Side-chain swaps in a minibinder against a Pseudomonadota outer membrane protein

The surface covered by the binder was a stretch of β-strands and neighboring loops on an outer membrane protein from Pseudomonadota. It offered aromatic and aliphatic side chains for packing, several polar and acidic groups, and backbone available to pair with another strand.

Target sequence: MRTKIAAAWLAALVPFASLASTSIQIDARQNCLATVFGKVSNGASATFQLAPGRYVVSIASNNMSCSGGSLTNGCLIDTVMLQGGNGNSHWGVAINRPTVVDVPSTSGLFAYVSDDVCSDNTGQATLLIQTAY

Starting binder, 73 residues: MERFRVRVEGETYYVELEEDKKEKGVYHAKVRKENGELLLEKTFFRAKGESLENLAARVAVYKLNNKGQFYFQ

All structures and binding effects described here were computed, and none was measured.

In the starting model, the binder's fifth strand paired with the target, Phe70 and Phe72 forming backbone hydrogen bonds with target Gly92 and His90, respectively. Just before this strand, binder Gln69 reached target Trp91, Val93, Val101 and Asp102. The binder's helix laid Asn54, Ala57, Arg58, Val61 and Tyr62 across the surface, while its fourth strand met the target loop at Thr35. Each trial was compared with the reference, meaning the best design up to that point.

In trial 1, p.Ala47Pro + p.Gln69Phe + p.Gln73Asp, when placed in the starting design, shifted predicted binding unfavorably. Binder Gln69 had hydrogen-bonded to the backbone of target Asp102. Phenylalanine, which has no polar side-chain group, lost that bond and packed only against target Trp91 and Val101. Binder Pro47 merely grazed target Asn42, where alanine had rested, and position 73 remained peripheral. The loss at position 69 was a plausible cause, although the swaps were not tested separately. None was kept.

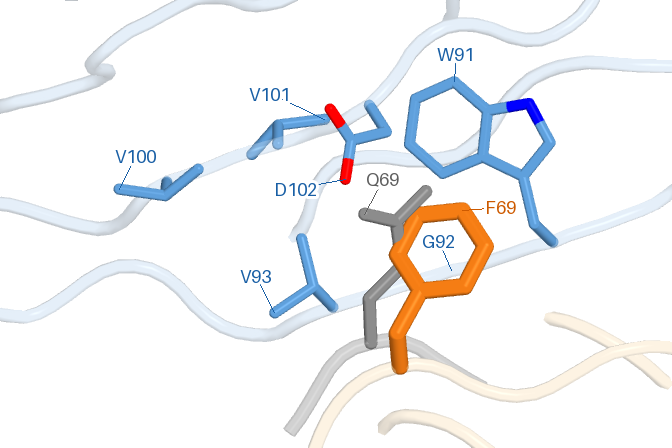
The p.Gln69Phe swap, with the old side chain in gray, the new one in orange, and target residues including Trp91, Val93, Val101 and Asp102 in blue. Here and below, any dashes link polar atoms that lie close in one sampled model; the text counts only contacts that most of the models share.

When p.Phe72Ala was introduced in trial 2, the modelled complex was weaker. Binder Ala72 preserved the backbone hydrogen bond with target His90, but its methyl group did not replace the packing of the phenyl ring against that histidine. Strand pairing thus appeared to be only part of this position's contribution, and phenylalanine stayed.

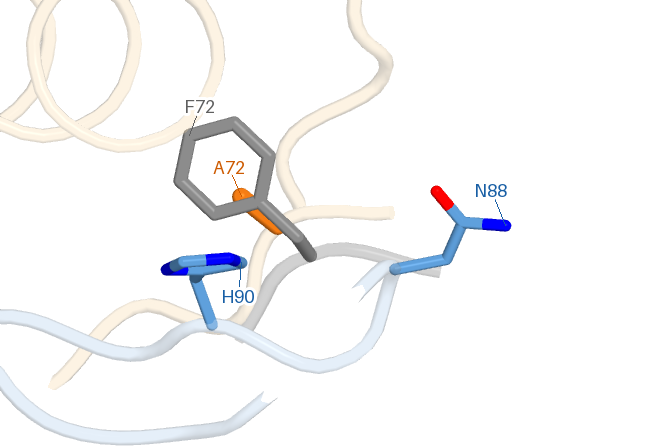
The p.Phe72Ala swap beside target Asn88 and His90.

With p.Glu53Met + p.Phe70Met + p.Phe72Gln, in trial 3, the binder was expected to bind far less tightly. In the reference, binder Phe70 lay against target Trp91 and Gly92, and binder Phe72 against target His90, which binder Glu53 only brushed. The variant could not be placed reliably on the target, so its contacts were unknown. Removing both rings from the pairing strand may have undermined it, but no single swap could be blamed. The set was discarded.

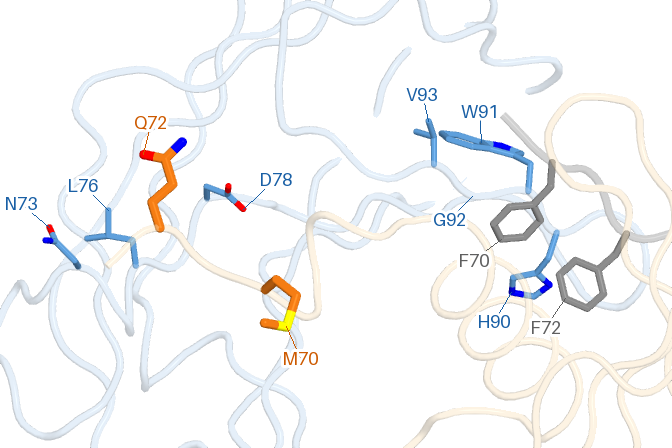
The p.Phe70Met and p.Phe72Gln swaps, with the variant laid onto the earlier design's pose, near target His90, Trp91, Gly92 and Val93.

For the p.Phe44Ser variant of trial 4, binding was expected to be on par with that of the reference. Binder position 44 exchanged packing against target Thr35 for a main-chain hydrogen bond with target Val36, and binder Phe45 took up contact with the threonine. Elsewhere, binder Lys42 lost its salt bridge to target Asp116, and binder Arg58 its hydrogen bond to the backbone of target Ala34. Gains and losses may have cancelled, and the reference was unchanged.

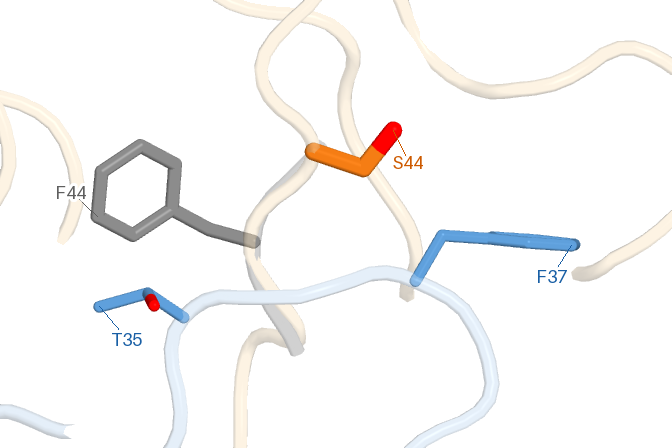
The p.Phe44Ser swap beside target Thr35 and Phe37.

With p.Gly68Leu, in trial 5, the computed complex seemed more loosely bound. Binder Gly68 had skimmed target Gly92 and Val93, whereas leucine found no lasting partner. The binder shifted, bringing its Val6 against target His90 and Trp91 and taking its Gln69 off target Trp91 and Val93. Glycine fits tight spaces and permits backbone angles that leucine disfavors, and either property could have mattered in this loop. The glycine was retained.

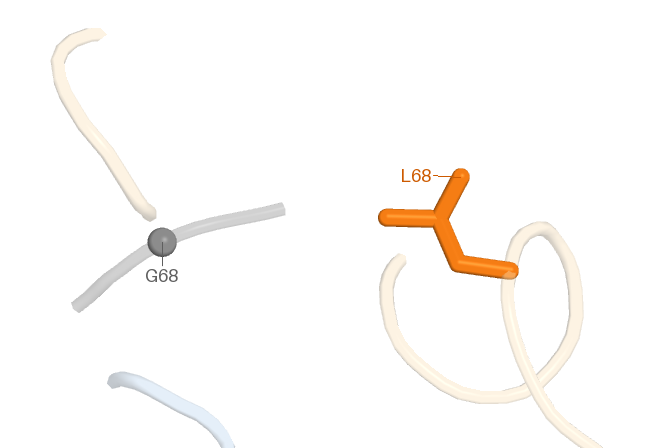
The p.Gly68Leu swap, with the old binder laid onto the new pose.

In trial 6, p.Phe4Tyr + p.Gln69Phe + p.Gln73Asp was predicted to be harmful to binding. Binder Phe69 again lacked the hydrogen bond to target Asp102, and this time packed against target Trp91 alone. Binder position 4 made no stable contact before or after, and position 73 lost its faint touch on target Asn88. The resemblance to trial 1 implicated the two shared swaps without separating them, and this set was also dropped.

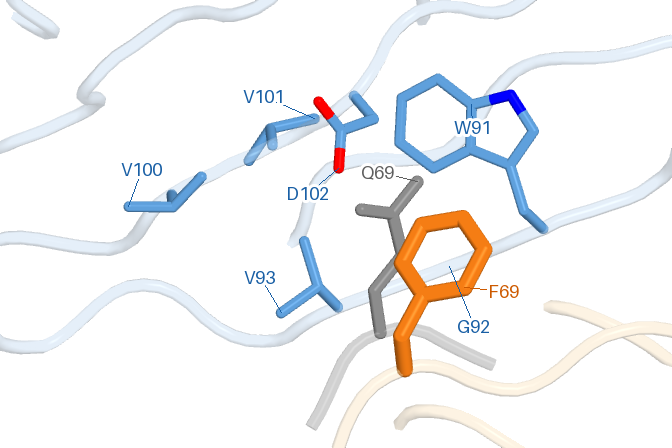
The p.Gln69Phe swap among target Trp91, Val93, Val101 and Asp102.

In trial 7, p.Phe44Trp + p.Arg46Lys + p.Gln69Ser, when placed in the reference, left predicted binding about where it was. Binder Trp44 rested on target Thr35 as phenylalanine had, but neither Lys46 nor Ser69 of the binder held a contact. The pose changed, so that binder Phe70 lost its pairing with target Gly92 while binder Arg7 paired with the backbone of target His90. This arrangement may have compensated for the missing glutamine, so the result did not show that serine would serve in the original pose. The swaps were not carried forward.

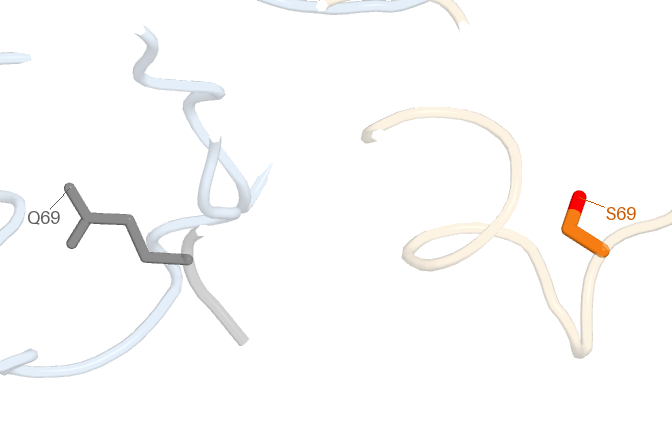
The p.Gln69Ser swap, with the old binder laid onto the new pose.

When p.Arg58Leu was introduced in trial 8, the predicted complex was much weaker. From the helix, binder Arg58 had packed against target Leu33 and Tyr112 and hydrogen-bonded to the backbone of target Ala34. The leucine variant gave no dependable pose. Arginine combines a long aliphatic stem with a charged, hydrogen-bonding tip, and the shorter, branched leucine presumably lacked the reach or polarity for this site. Arginine remained.

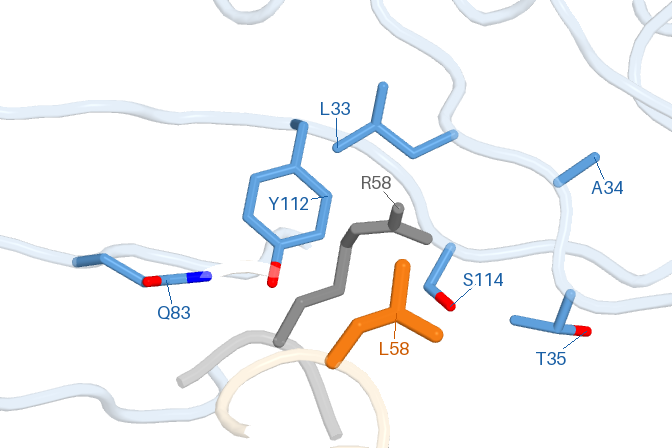
The p.Arg58Leu swap among target Leu33, Ala34, Gln83 and Tyr112.

With p.Arg46Met, in trial 9, the binder was expected to bind more tightly. At this binder loop position, both side chains made only glancing contact with target Asn42. Binder Val61 gained packing against target Val93, but the local contacts did not explain the improvement. The variant became the reference.

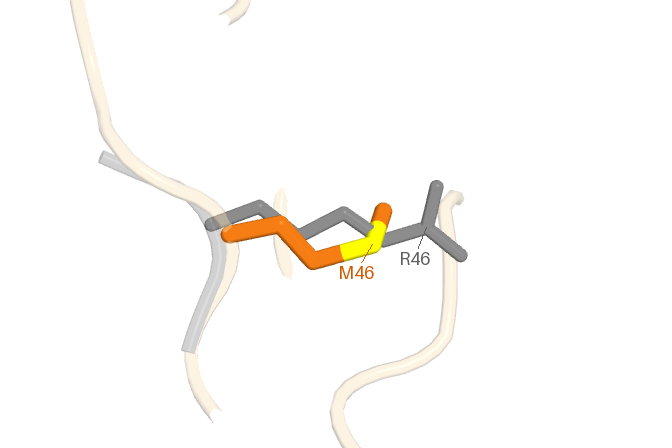
The p.Arg46Met swap in close-up.

For the p.Asn54Asp + p.Ala57Ile + p.Phe72Leu variant of trial 10, binding was expected to be stronger than that of the new reference. In that reference, binder Asn54 only brushed target Gln83, His90 and Phe110. Aspartate engaged all three, hydrogen-bonding to the histidine, bonding through its backbone to the glutamine and packing against the phenylalanine. Binder Ile57 kept alanine's contacts with target Gln83 and His90 and extended to target Trp91. Binder Leu72 preserved both pairing and packing with target His90, although binder Phe70 lost its packing against target Trp91 and Gly92. A carboxylate suits a histidine donor, and a larger aliphatic group suits an aromatic surface, so the helix may have fitted more closely. Credit nevertheless belonged to the set, and all three swaps joined Met46 in the reference.

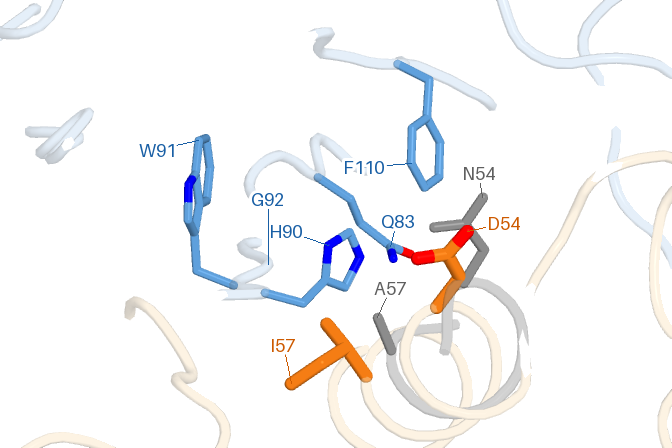
The p.Ala57Ile and p.Asn54Asp swaps near target Gln83, His90, Trp91 and Phe110.

With p.Phe70Val, in trial 11, the modelled complex seemed about as tightly bound. By this stage binder Phe70 was contributing a backbone hydrogen bond to target Gly92 without appreciable packing. Valine, which favors strands, kept that bond, probably explaining why the ring could be spared. The reference stood.

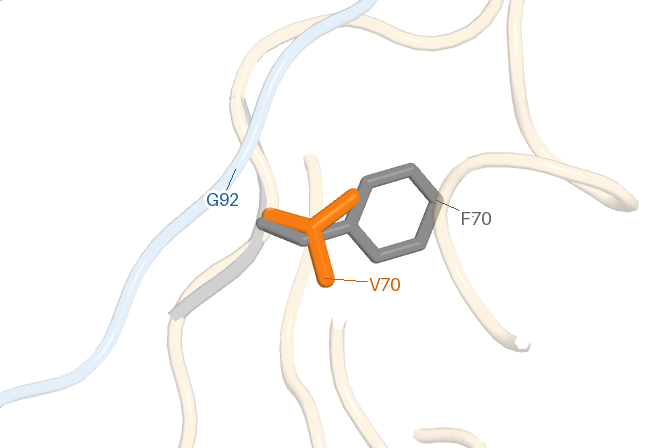
The p.Phe70Val swap beside target Gly92.

In trial 12, p.Gln69Met was computed to be harmful to binding. Binder Met69 maintained packing against target Trp91, Val93 and Val101 and also lay against target Asp102, but the hydrogen bond to that residue's backbone disappeared. Methionine resembles glutamine in size but has no amide to donate a hydrogen bond. This single swap therefore suggested that, in this pose, packing could not replace the polar link. Glutamine was kept.

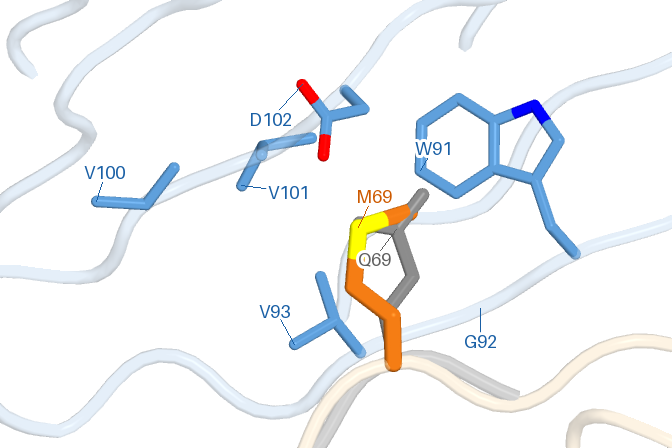
The p.Gln69Met swap among target Trp91, Val93, Val101 and Asp102.

In trial 13, p.Lys42Thr + p.Val61Asp + p.Phe70Leu, when placed in the reference, shifted computed binding unfavorably. Binder Thr42 lost both lysine's packing against target Thr35 and its salt bridge with target Asp116. Binder Val61 had covered target Met81, Gly92, Val93 and Ala94; aspartate gave up the glycine and alanine, although it hydrogen-bonded to the backbone of target Val93. Binder Leu70 maintained strand pairing. Either the lost ion pair or the cost of placing a charge on a nonpolar patch could have been responsible. None of these swaps was adopted.

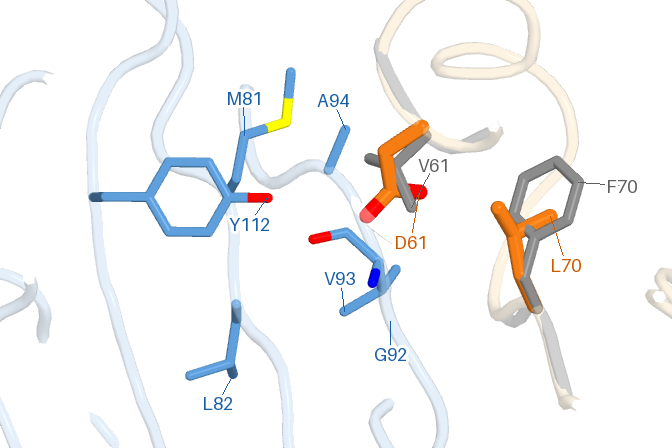
The p.Val61Asp and p.Phe70Leu swaps near target Met81, Gly92, Val93 and Ala94.

When p.Thr43Asn was introduced in trial 14, the predicted strength of the complex was essentially no different. Binder Thr43 had lightly touched target Thr35 and Val36, and asparagine added only a similarly faint contact with target Phe37. Exchanging small polar residues at the rim apparently mattered little, and threonine stayed.

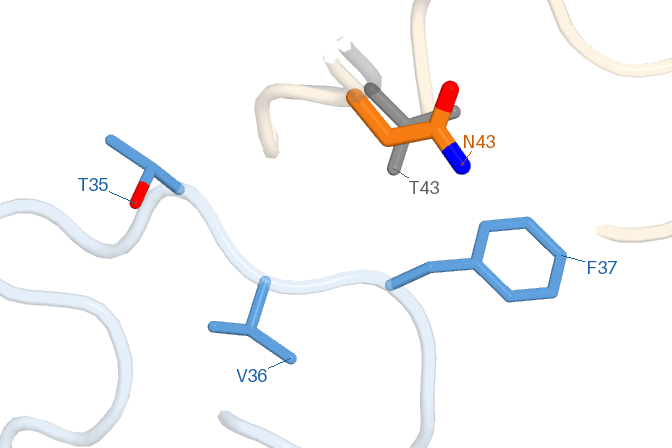
The p.Thr43Asn swap beside target Thr35, Val36 and Phe37.

With p.Asp54His, in trial 15, the binder was expected to bind about as tightly. Binder His54 kept the backbone hydrogen bond to target Gln83 and packed against target Gln83, His90 and Phe110, but no longer hydrogen-bonded to the target histidine. Added packing, here and elsewhere, may have offset that loss, so a negative charge did not appear essential. The reference retained aspartate.

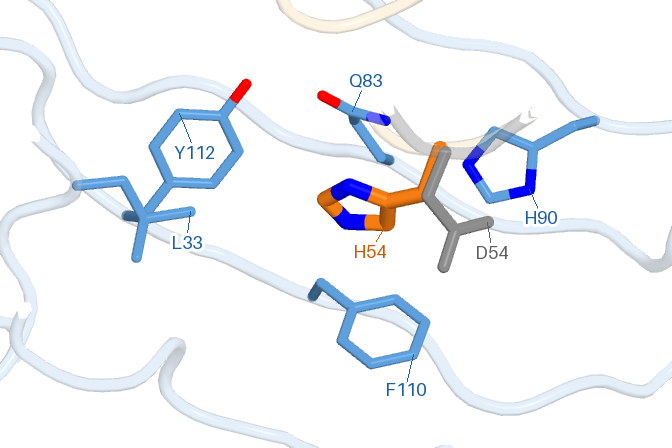
The p.Asp54His swap near target Gln83, His90 and Phe110.

For the p.Arg58Gln variant of trial 16, binding was expected to be weaker than that of the reference. Binder Arg58 had spanned target Leu33 and Tyr112, whereas glutamine reached only the tyrosine. Binder Ala47 also lost contact with target Leu33. Because the arginine's hydrogen bond to target Ala34 was already absent from this reference, reach or charge seemed the likelier explanation, consistent with the leucine result. The swap was not kept.

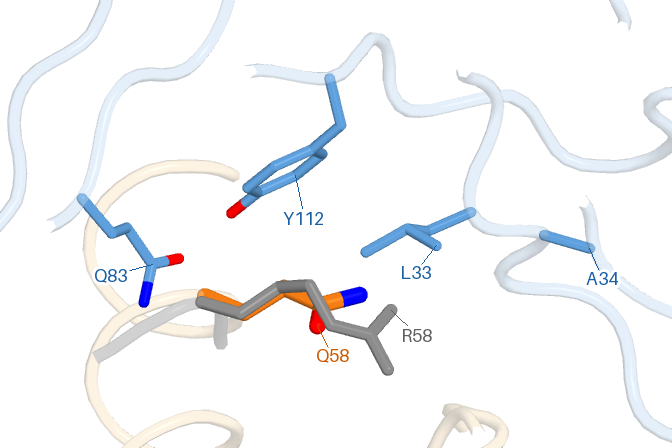
The p.Arg58Gln swap among target Leu33, Ala34, Gln83 and Tyr112.

The best design overall was that of trial 10, carrying p.Arg46Met + p.Asn54Asp + p.Ala57Ile + p.Phe72Leu. Its predicted binding was far better than that of the start, and its interface was modelled with confidence.

Final binder sequence: MERFRVRVEGETYYVELEEDKKEKGVYHAKVRKENGELLLEKTFFMAKGESLEDLAIRVAVYKLNNKGQFYLQ

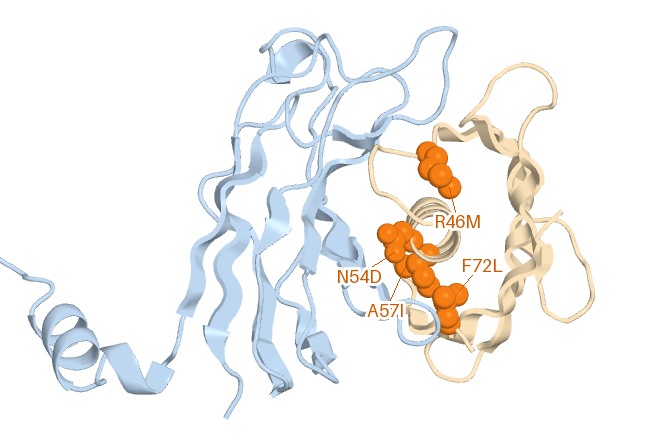
The whole final complex, with the target in pale blue, the binder in pale orange, and side chains that differ from the start as orange spheres.

Against this target, the predictions favored a binder strand paired with target His90 and Gly92, supported by a closely packed helix. On the binder strand, position 72 did best with a substantial hydrophobic side chain, leucine or phenylalanine, while position 70 accepted valine in the final background. On the helix, they favored aspartate or histidine at 54, isoleucine at 57 as part of a combined change, the long arginine at 58 and nonpolar valine at 61. In the binder's loops they favored methionine at 46, glycine at 68 and, for this pose, a hydrogen-bonding glutamine at 69, whereas positions 43 and 44 on the fourth strand were more permissive. They argued against shortening binder Arg58, trimming position 72 to alanine, putting leucine at 68 or making 69 hydrophobic. On the less direct evidence of combined swaps, they also disfavored burying a charge at binder position 61 and giving up the salt bridge between binder Lys42 and target Asp116.